# Reading an antibody interface with excinuclease ABC subunit C

The antibody Fv studied here covers a helix, the following loop and the start of a strand on bacterial excinuclease ABC subunit C. All structures and binding outcomes below are computed predictions, not measurements.

Target sequence: MWYVYFLELSNNSIYIGFSNNLKQRVTAHNDKRVPATAALLPAKLKSYIAVETREKAMSLEKYFKLGSGRAFAKKRFL

Starting design: VH: QVQLVQSGAEVKKPGASVKVSCKASGYTFTSYQMHWVRQAPGQGLEWMGRIFVLLDVTKYAPRLQDRVTMTRDTSTSTVYMELSSLRSEDTAVYYCARAGYGNTIAYWGQGTTVTVSS VL: DVVMTQSPLSLPVTLGQPASISCKSSQSVLDSNGINWLHWFQQRPGQSPRRLIYKASDRSSGVPDRFSGSGSGTDFTLKISRVEAEDVGVYYCMQDLHFPDTFGQGTRLEIK

The predicted pose of the binder on its target:
């Protein structure tokens, strides 16, 4: 099972990532082990989507990082 | 406003266990890490560990790892710290402390005195 | 474990005068993003600690501007520009970059 996840950072921006181990990955963010978010902690897990394959997770992450996907996520579940 | 209210003082014999509670209010309980820090009489602060409440992920100071357990109950917004095989040197005030803005300890409970004596 | 060494351990100060507390870490607490994971806490007599400064220099909400923090890497300073009676207590530095989190031994500030 693969997860596309949404973290609210301390500046109210949304970080989007994917992982096959959601607990480990969100913990790594808040333990300062992910440089992209370390300056903007705490990182609050707002939502996630579980999919069967890594390829589907990567595709969804890419979609949500685009303007239309970001707007959809913000309106519907963020 | 953030409030952390801890359970009352405890007196224990060596070899026993103690379980201290910390009830949180005024914020989204699952969004933050909760730390435990203790202070022996007349001494400084010692970090014991933390729990990431949402994911139930714990990390303990190596010196205490074999004796400390941290748990939470999301239905009551309460974190627990249990210390087993108590010794006289475990006599201390035990604090729960929530991470805040800046992702470090910011808000502290009132403390719970645990006395270990024979 | 990262050792946090504070000096002085006892600091008698005259009301209205400045005070300065040093904290040295045995390893750098500066991360790859340029953040110093060094924090300062105040514990007044009979009270729980409270955070004064986080990330070396950022003042917590409600902390008077007479408190300031500076330094980088391994050497850090907490300054009180004009000591007031309410500032009596013990001051601790803490690092949380390197596991496990560690505190300095404390500096007791007293009014002469």
């Amino acid at each position: 099972m693969w997860y596309v996840y949404f973290l609210e950072l301390s500046n109210n921006s949304i970080y989007i990532g994917f992982s096959n181990n959601l607990k480990q990955r969100v913990t790594a963010h808040n333990d300062k082990r992910v440089p992209a978010t370390a300056a903007l902690l705490p990182a609050k897990l707002k939502s996630y989507i579980a999919v069967e394959t890594r390829e589907k997770a990567m595709s969804l992450e890419k979609y949500f990082k685009l303007g239309s996907g970001r707007a959809f996520a913000k309106k519907r579940f963020l | 406003q953030v409030q952390l209210v801890q359970s009352g003082a405890e007196v224990k014999k060596p070899g026993a266990s103690v379980k201290v509670s910390c009830k949180a209010s005024g914020y989204t309980f699952t969004s933050y890490q909760m730390h435990w820090v203790r202070q022996a009489p007349g001494q400084g602060l010692e970090w014991m560990g933390r729990i990431f409440v949402l994911l139930d992920v714990t990390k303990y100071a190596p010196r205490l790892q074999d004796r400390v357990t941290m748990t939470r109950d999301t239905s009551t917004s309460t974190v627990y710290m249990e210390l087993s095989s108590l010794r006289s040197e475990d006599t201390a005030v035990y604090y729960c402390a929530r991470a805040g803005y800046g992702n470090t300890i910011a808000y502290w409970g009132q403390g719970t005195t645990v006395t270990v004596s024979s | 474990d990262v050792v946090m060494t504070q000096s002085p351990l006892s600091l008698p100060v005259t009301l209205g005068q400045p005070a300065s507390i040093s904290c040295k870490s045995s390893q750098s607490v500066l991360d790859s993003n340029g953040i110093n994971w060094l924090h300062w806490f105040q514990q007044r007599p009979g009270q729980s600690p409270r955070r004064l400064i986080y990330k070396a220099s950022d003042r917590s909400s409600g902390v008077p501007d007479r408190f300031s923090g500076s330094g980088s890497g391994t050497d850090f300073t907490l300054k009180i520009s004009r000591v007031e009676a309410e500032d009596v207590g013990v001051y601790y530095c803490m690092q949380d970059l390197h596991f496990p989190d560690t505190f300095g031994q404390g500096t007791r500030l007293e009014i002469k």

Numbering runs sequentially along each chain, not by an antibody scheme. Binder residues are marked heavy or light; all others are the target's. Each mutant is built on and compared with the incumbent, the best design so far.

## The helix face and heavy CDR3

What does heavy R50N do, given that the arginine forms a salt bridge with target D31? The mutant scores far below the starting design, which stays the incumbent. It cannot be placed reliably on the target, probably because short, neutral asparagine cannot replace the charge pair.

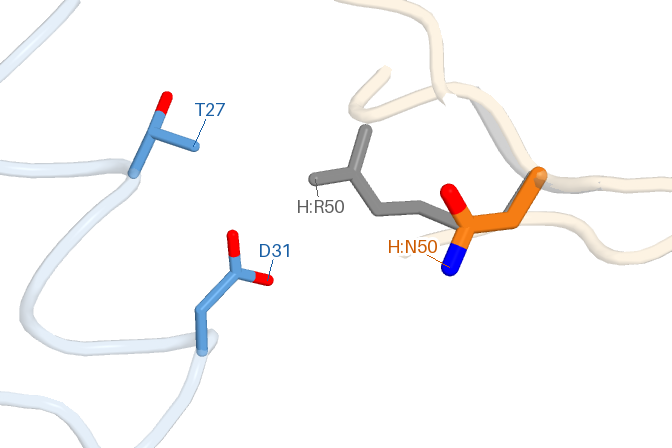
Heavy R50N is overlaid on the incumbent's pose near target T27 and D31, with the old side chain gray, the new one orange and target residues blue. The close-ups each come from a single predicted structure, whose polar contacts are dashed; some don't hold up in repeat predictions, and the text doesn't count them.

Heavy Y101 rests against target S10, so how does heavy Y101G fare? It is predicted to be harmless, and the incumbent stays. Glycine makes no lasting contact, suggesting that the ring contributes little.

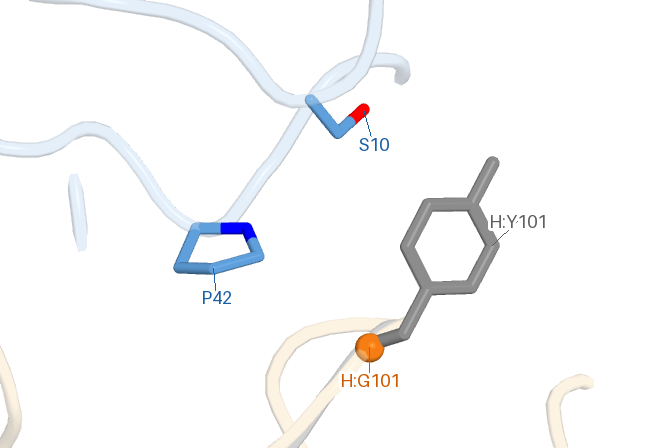
Heavy Y101G is shown with target S10 and P42.

What follows from heavy N103L with light K55W? The asparagine hydrogen-bonds to the target N30 backbone and lies against L41 and P42, while the lysine grazes A39. This mutant is a far poorer predicted binder, with no dependable pose. Leucine's side chain cannot hydrogen-bond, a plausible cause, but either substitution could be responsible.

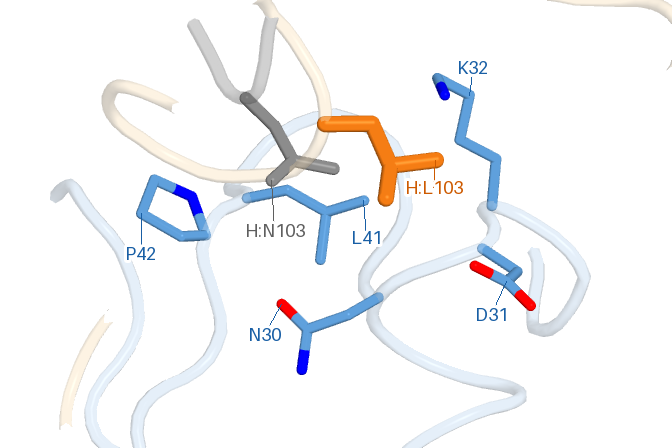
Heavy N103L is overlaid on the incumbent's pose among target N30, K32, L41 and P42.

How about heavy L55K with heavy Y101L? Heavy L55 touches target K23 and V26, its backbone hydrogen-bonding to K23, and the tyrosine meets S10. The pair underperforms badly in silico, leaving the binding geometry uncertain. Since the tyrosine appears dispensable, suspicion falls on placing a positive charge near target K23, though that substitution is not tested alone.

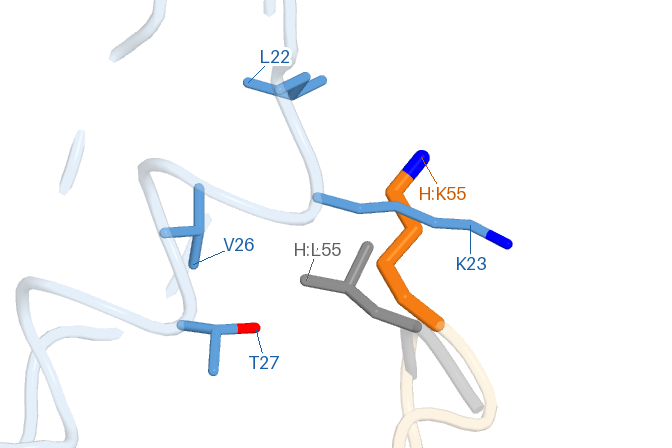
Heavy L55K is overlaid on the incumbent's pose beside target K23 and V26.

## The CDR1 loops and their neighbours

What happens when heavy Q33H joins light D31Y? The glutamine only brushes target N30 and D31, and the aspartate has no consistent partner. The mutant scores about level with the incumbent and is not kept. Histidine hydrogen-bonds to the target N30 backbone, while tyrosine bonds to the backbones of K32 and R33 and touches P35 and A38. Losses elsewhere may offset these gains: heavy Y32 leaves target K44, and heavy L54 leaves L45.

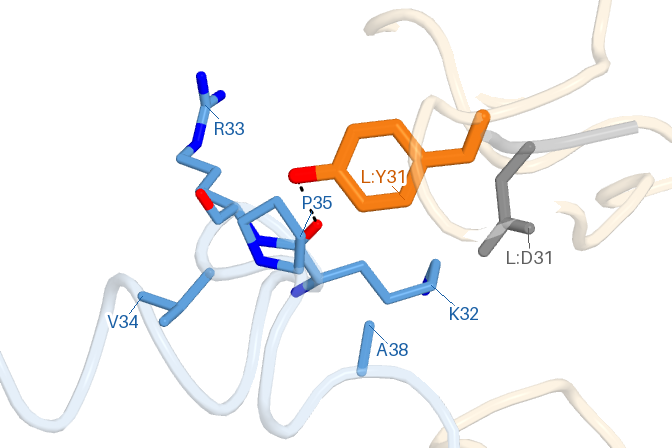
Light D31Y is shown with target K32, R33, P35 and A38.

Where does heavy S31D with heavy Y101R rank, when the old residues touch target K44 and S10, respectively? It is predicted to bind better and becomes the incumbent. Aspartate stays against K44, while arginine finds no stable contact. Opposite charges at K44 offer a likely explanation, although the two substitutions are not separated.

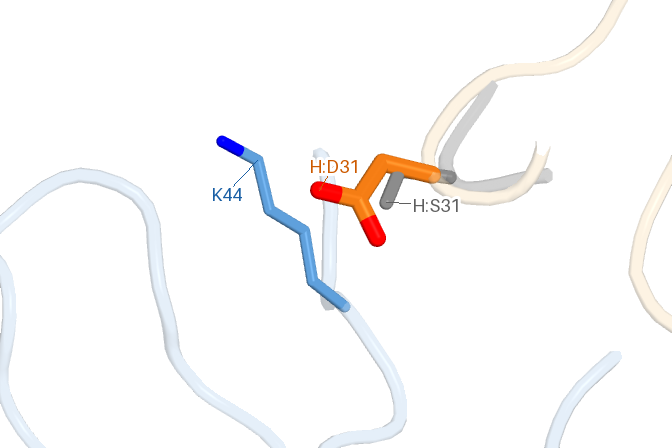
Heavy S31D is shown beside target K44.

What comes of heavy G102M with heavy N103I? The glycine skims target L41, and the asparagine bonds to the N30 backbone beside L41 and P42. The mutant scores far below the incumbent. No trustworthy pose emerges; losing the asparagine's hydrogen bond is again a candidate cause, but methionine may contribute.

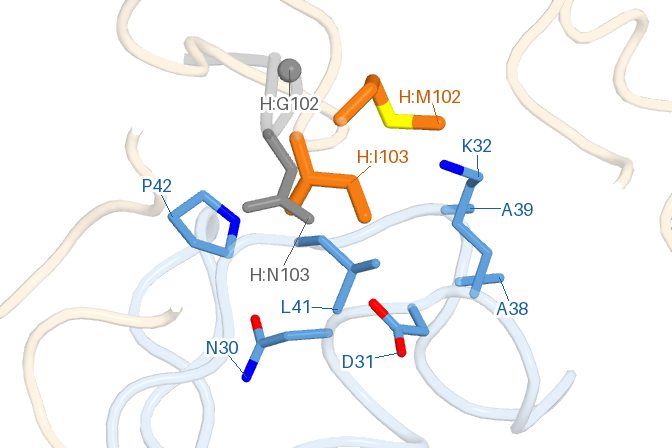
Heavy G102M and N103I are shown near target N30, A39, L41 and P42.

## Heavy CDR2 between helix and strand

Heavy F52 lies across target V26, T27 and N30, so what does heavy F52L change? Predicted binding hardly moves, and the incumbent stands. Leucine keeps only the T27 contact, implying that an aromatic ring is optional here.

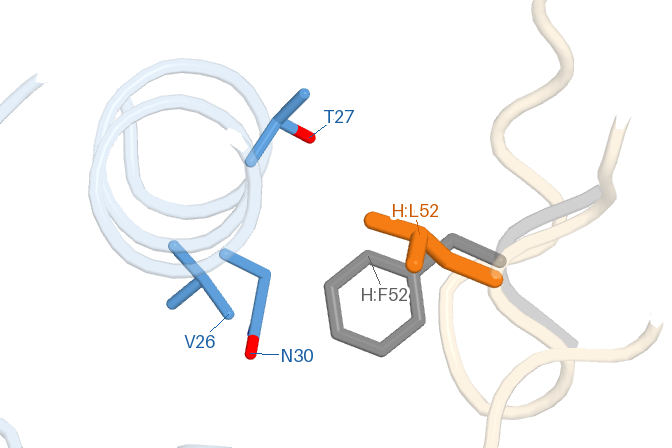
Heavy F52L is shown with target V26, T27 and N30.

And heavy L54Q, which replaces a leucine nestled against target L45? It outperforms the incumbent by a wide margin in silico and is carried forward. Glutamine retains the packing and adds a hydrogen bond to the L45 backbone. Its amide probably satisfies an exposed polar group on the strand, which leucine cannot do.

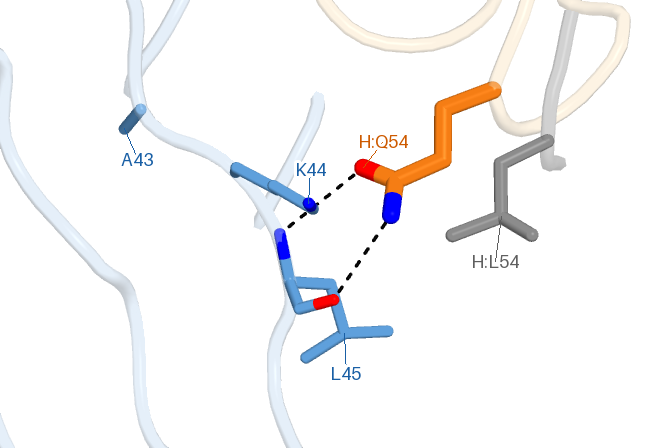
Heavy L54Q is shown with target A43, K44 and L45.

## The loop after the target helix

What results from heavy N103L with light N33M, where the asparagines hydrogen-bond to the backbones of target N30 and P35, respectively? The mutant is predicted to bind far worse. Leucine touches N30, K32, L41 and P42, and methionine touches P35, but both bonds vanish, as does heavy F52's contact with T27. Packing apparently cannot replace them, even with a new backbone bond between heavy G102 and target L41. Each substitution's share is unknown.

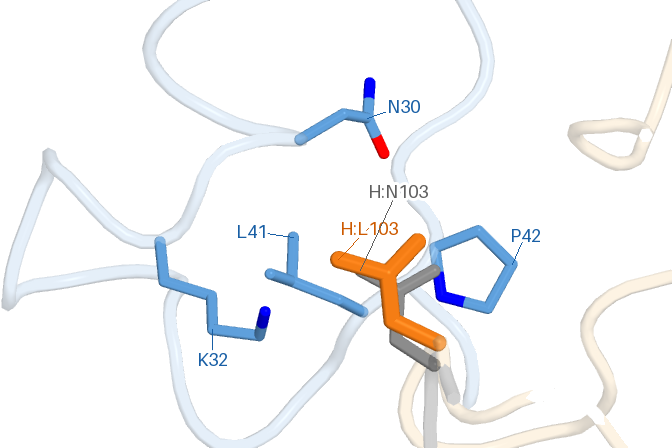
Heavy N103L is shown among target N30, K32, L41 and P42.

How does heavy Y32N compare, given that the tyrosine leans on target P42? It is predicted to be harmful. Asparagine scarcely reaches the proline, and heavy F52 loses touch with target N30. A broad ring probably covers proline better than a small amide does.

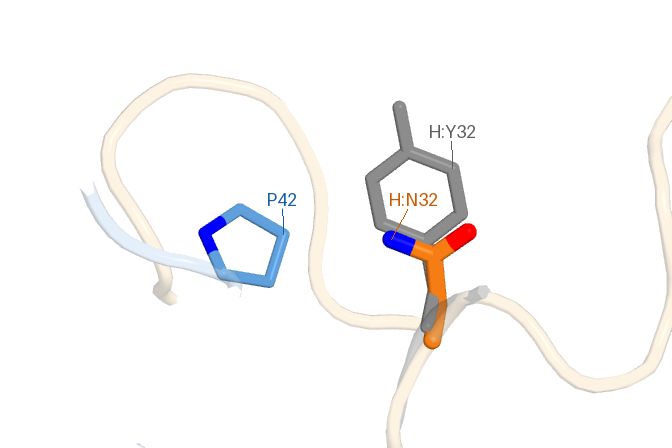
Heavy Y32N is shown beside target P42.

What does heavy N103Y do in place of the asparagine that contacts target N30, L41 and P42? It scores about even with the incumbent, which remains. Tyrosine preserves the bond to the N30 backbone and contacts N30, K32, L41 and P42, although heavy Y32 slips off P42. Hydrogen bonding thus seems to matter more here than size.

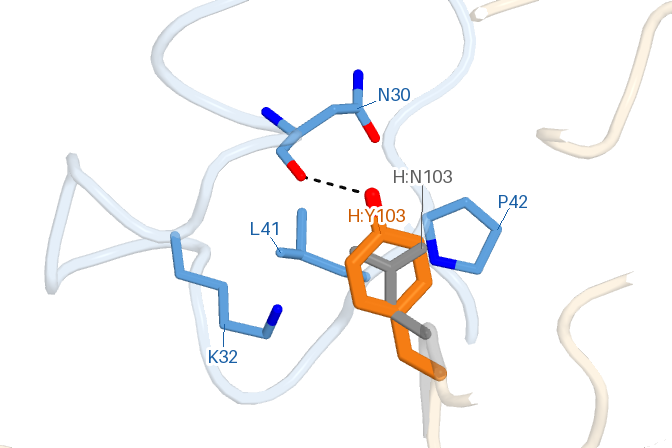
Heavy N103Y is shown among target N30, K32, L41 and P42.

What if heavy D31G accompanies heavy G102V? The aspartate now forms a salt bridge with target K44, and heavy G102 just grazes L41. The pair is predicted to be harmless but is not adopted. The bridge disappears, leaving glycine faintly touching P42, while valine meets A39 and bonds backbone to backbone with L41. Heavy N103 gains a bond to N30, and light W37 reaches A38. Gains and losses may cancel.

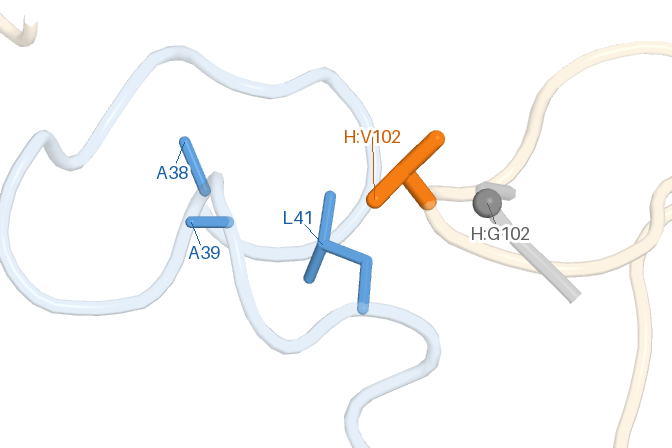
Heavy G102V is shown with target A38, A39 and L41.

## Across strand, helix and loop

Heavy Q54 touches target L45 and bonds to its backbone, so where does heavy Q54W land? It is a far poorer predicted binder. Tryptophan holds no persistent contact; its bulky, rigid ring probably cannot settle where leucine and glutamine fit.

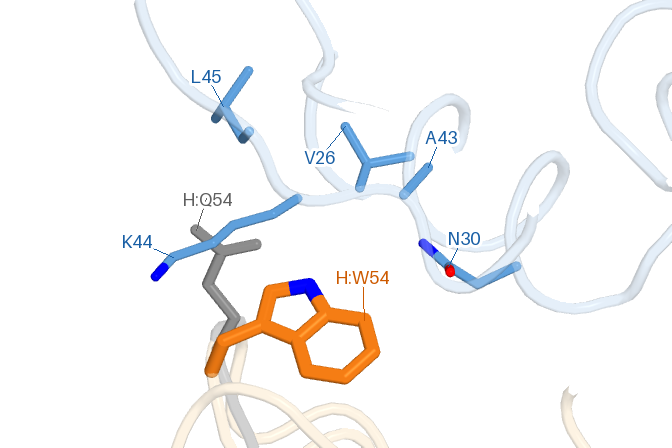
Heavy Q54W is shown near target V26, N30, K44 and L45.

How does heavy F52L fare with heavy G102Y, when the phenylalanine covers target V26, T27 and N30 and the glycine brushes L41? The mutant scores above the incumbent and replaces it. Leucine contacts T27 and N30, tyrosine rests on A39 with its backbone bonded to that of L41, and heavy N103 adds a bond to N30. Since heavy F52L alone is neutral in an earlier incumbent, tyrosine may supply the gain, but it is never tested alone.

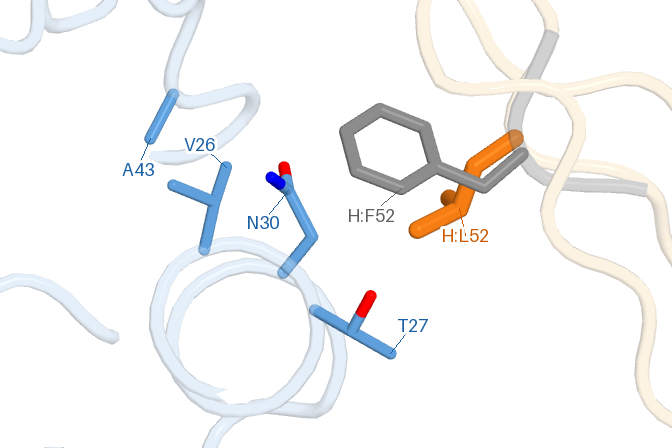
Heavy F52L is shown with target V26, T27, N30 and A43.

## The whole interface

The best design carries heavy S31D, F52L, L54Q, Y101R and G102Y, and is predicted to bind far better than the start, with a confidently modelled interface.

Final design: VH: QVQLVQSGAEVKKPGASVKVSCKASGYTFTDYQMHWVRQAPGQGLEWMGRILVQLDVTKYAPRLQDRVTMTRDTSTSTVYMELSSLRSEDTAVYYCARAGRYNTIAYWGQGTTVTVSS VL: DVVMTQSPLSLPVTLGQPASISCKSSQSVLDSNGINWLHWFQQRPGQSPRRLIYKASDRSSGVPDRFSGSGSGTDFTLKISRVEAEDVGVYYCMQDLHFPDTFGQGTRLEIK

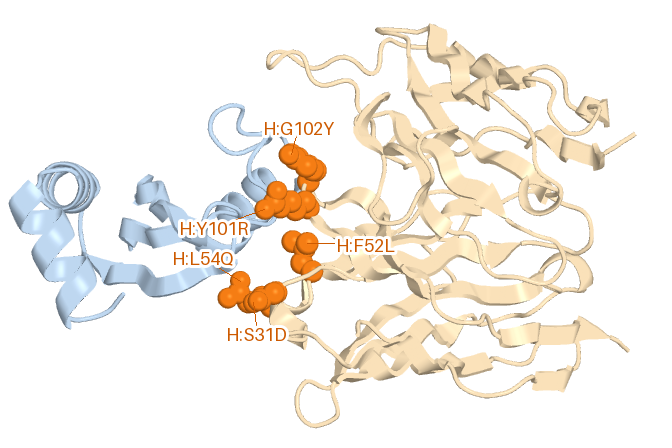
The final complex shows the target in pale blue, the binder in pale orange and side chains that differ from the start as orange spheres.

The predictions favor hydrogen bonds to the target's backbone: glutamine at heavy 54 for target L45, and asparagine or tyrosine at heavy 103 for N30. Valine or tyrosine at heavy 102 fits against A39 and accompanies a backbone bond to L41. Light N33 bonds to the P35 backbone, while light I35, W37 and D96 also hold the target loop.

They also favor complementary charges, with heavy R50 and K59 facing target D31 and, less certainly, heavy D31 facing target K44. For packing, tyrosine suits heavy 32, phenylalanine or leucine suits heavy 52, and heavy L55 covers target V26.

The clearest things to avoid are asparagine at heavy 50 or 32 and tryptophan at heavy 54. Leucine or isoleucine at heavy 103, lysine at heavy 55 and methionine at light 33 also look unfavorable, though that evidence comes only from paired substitutions.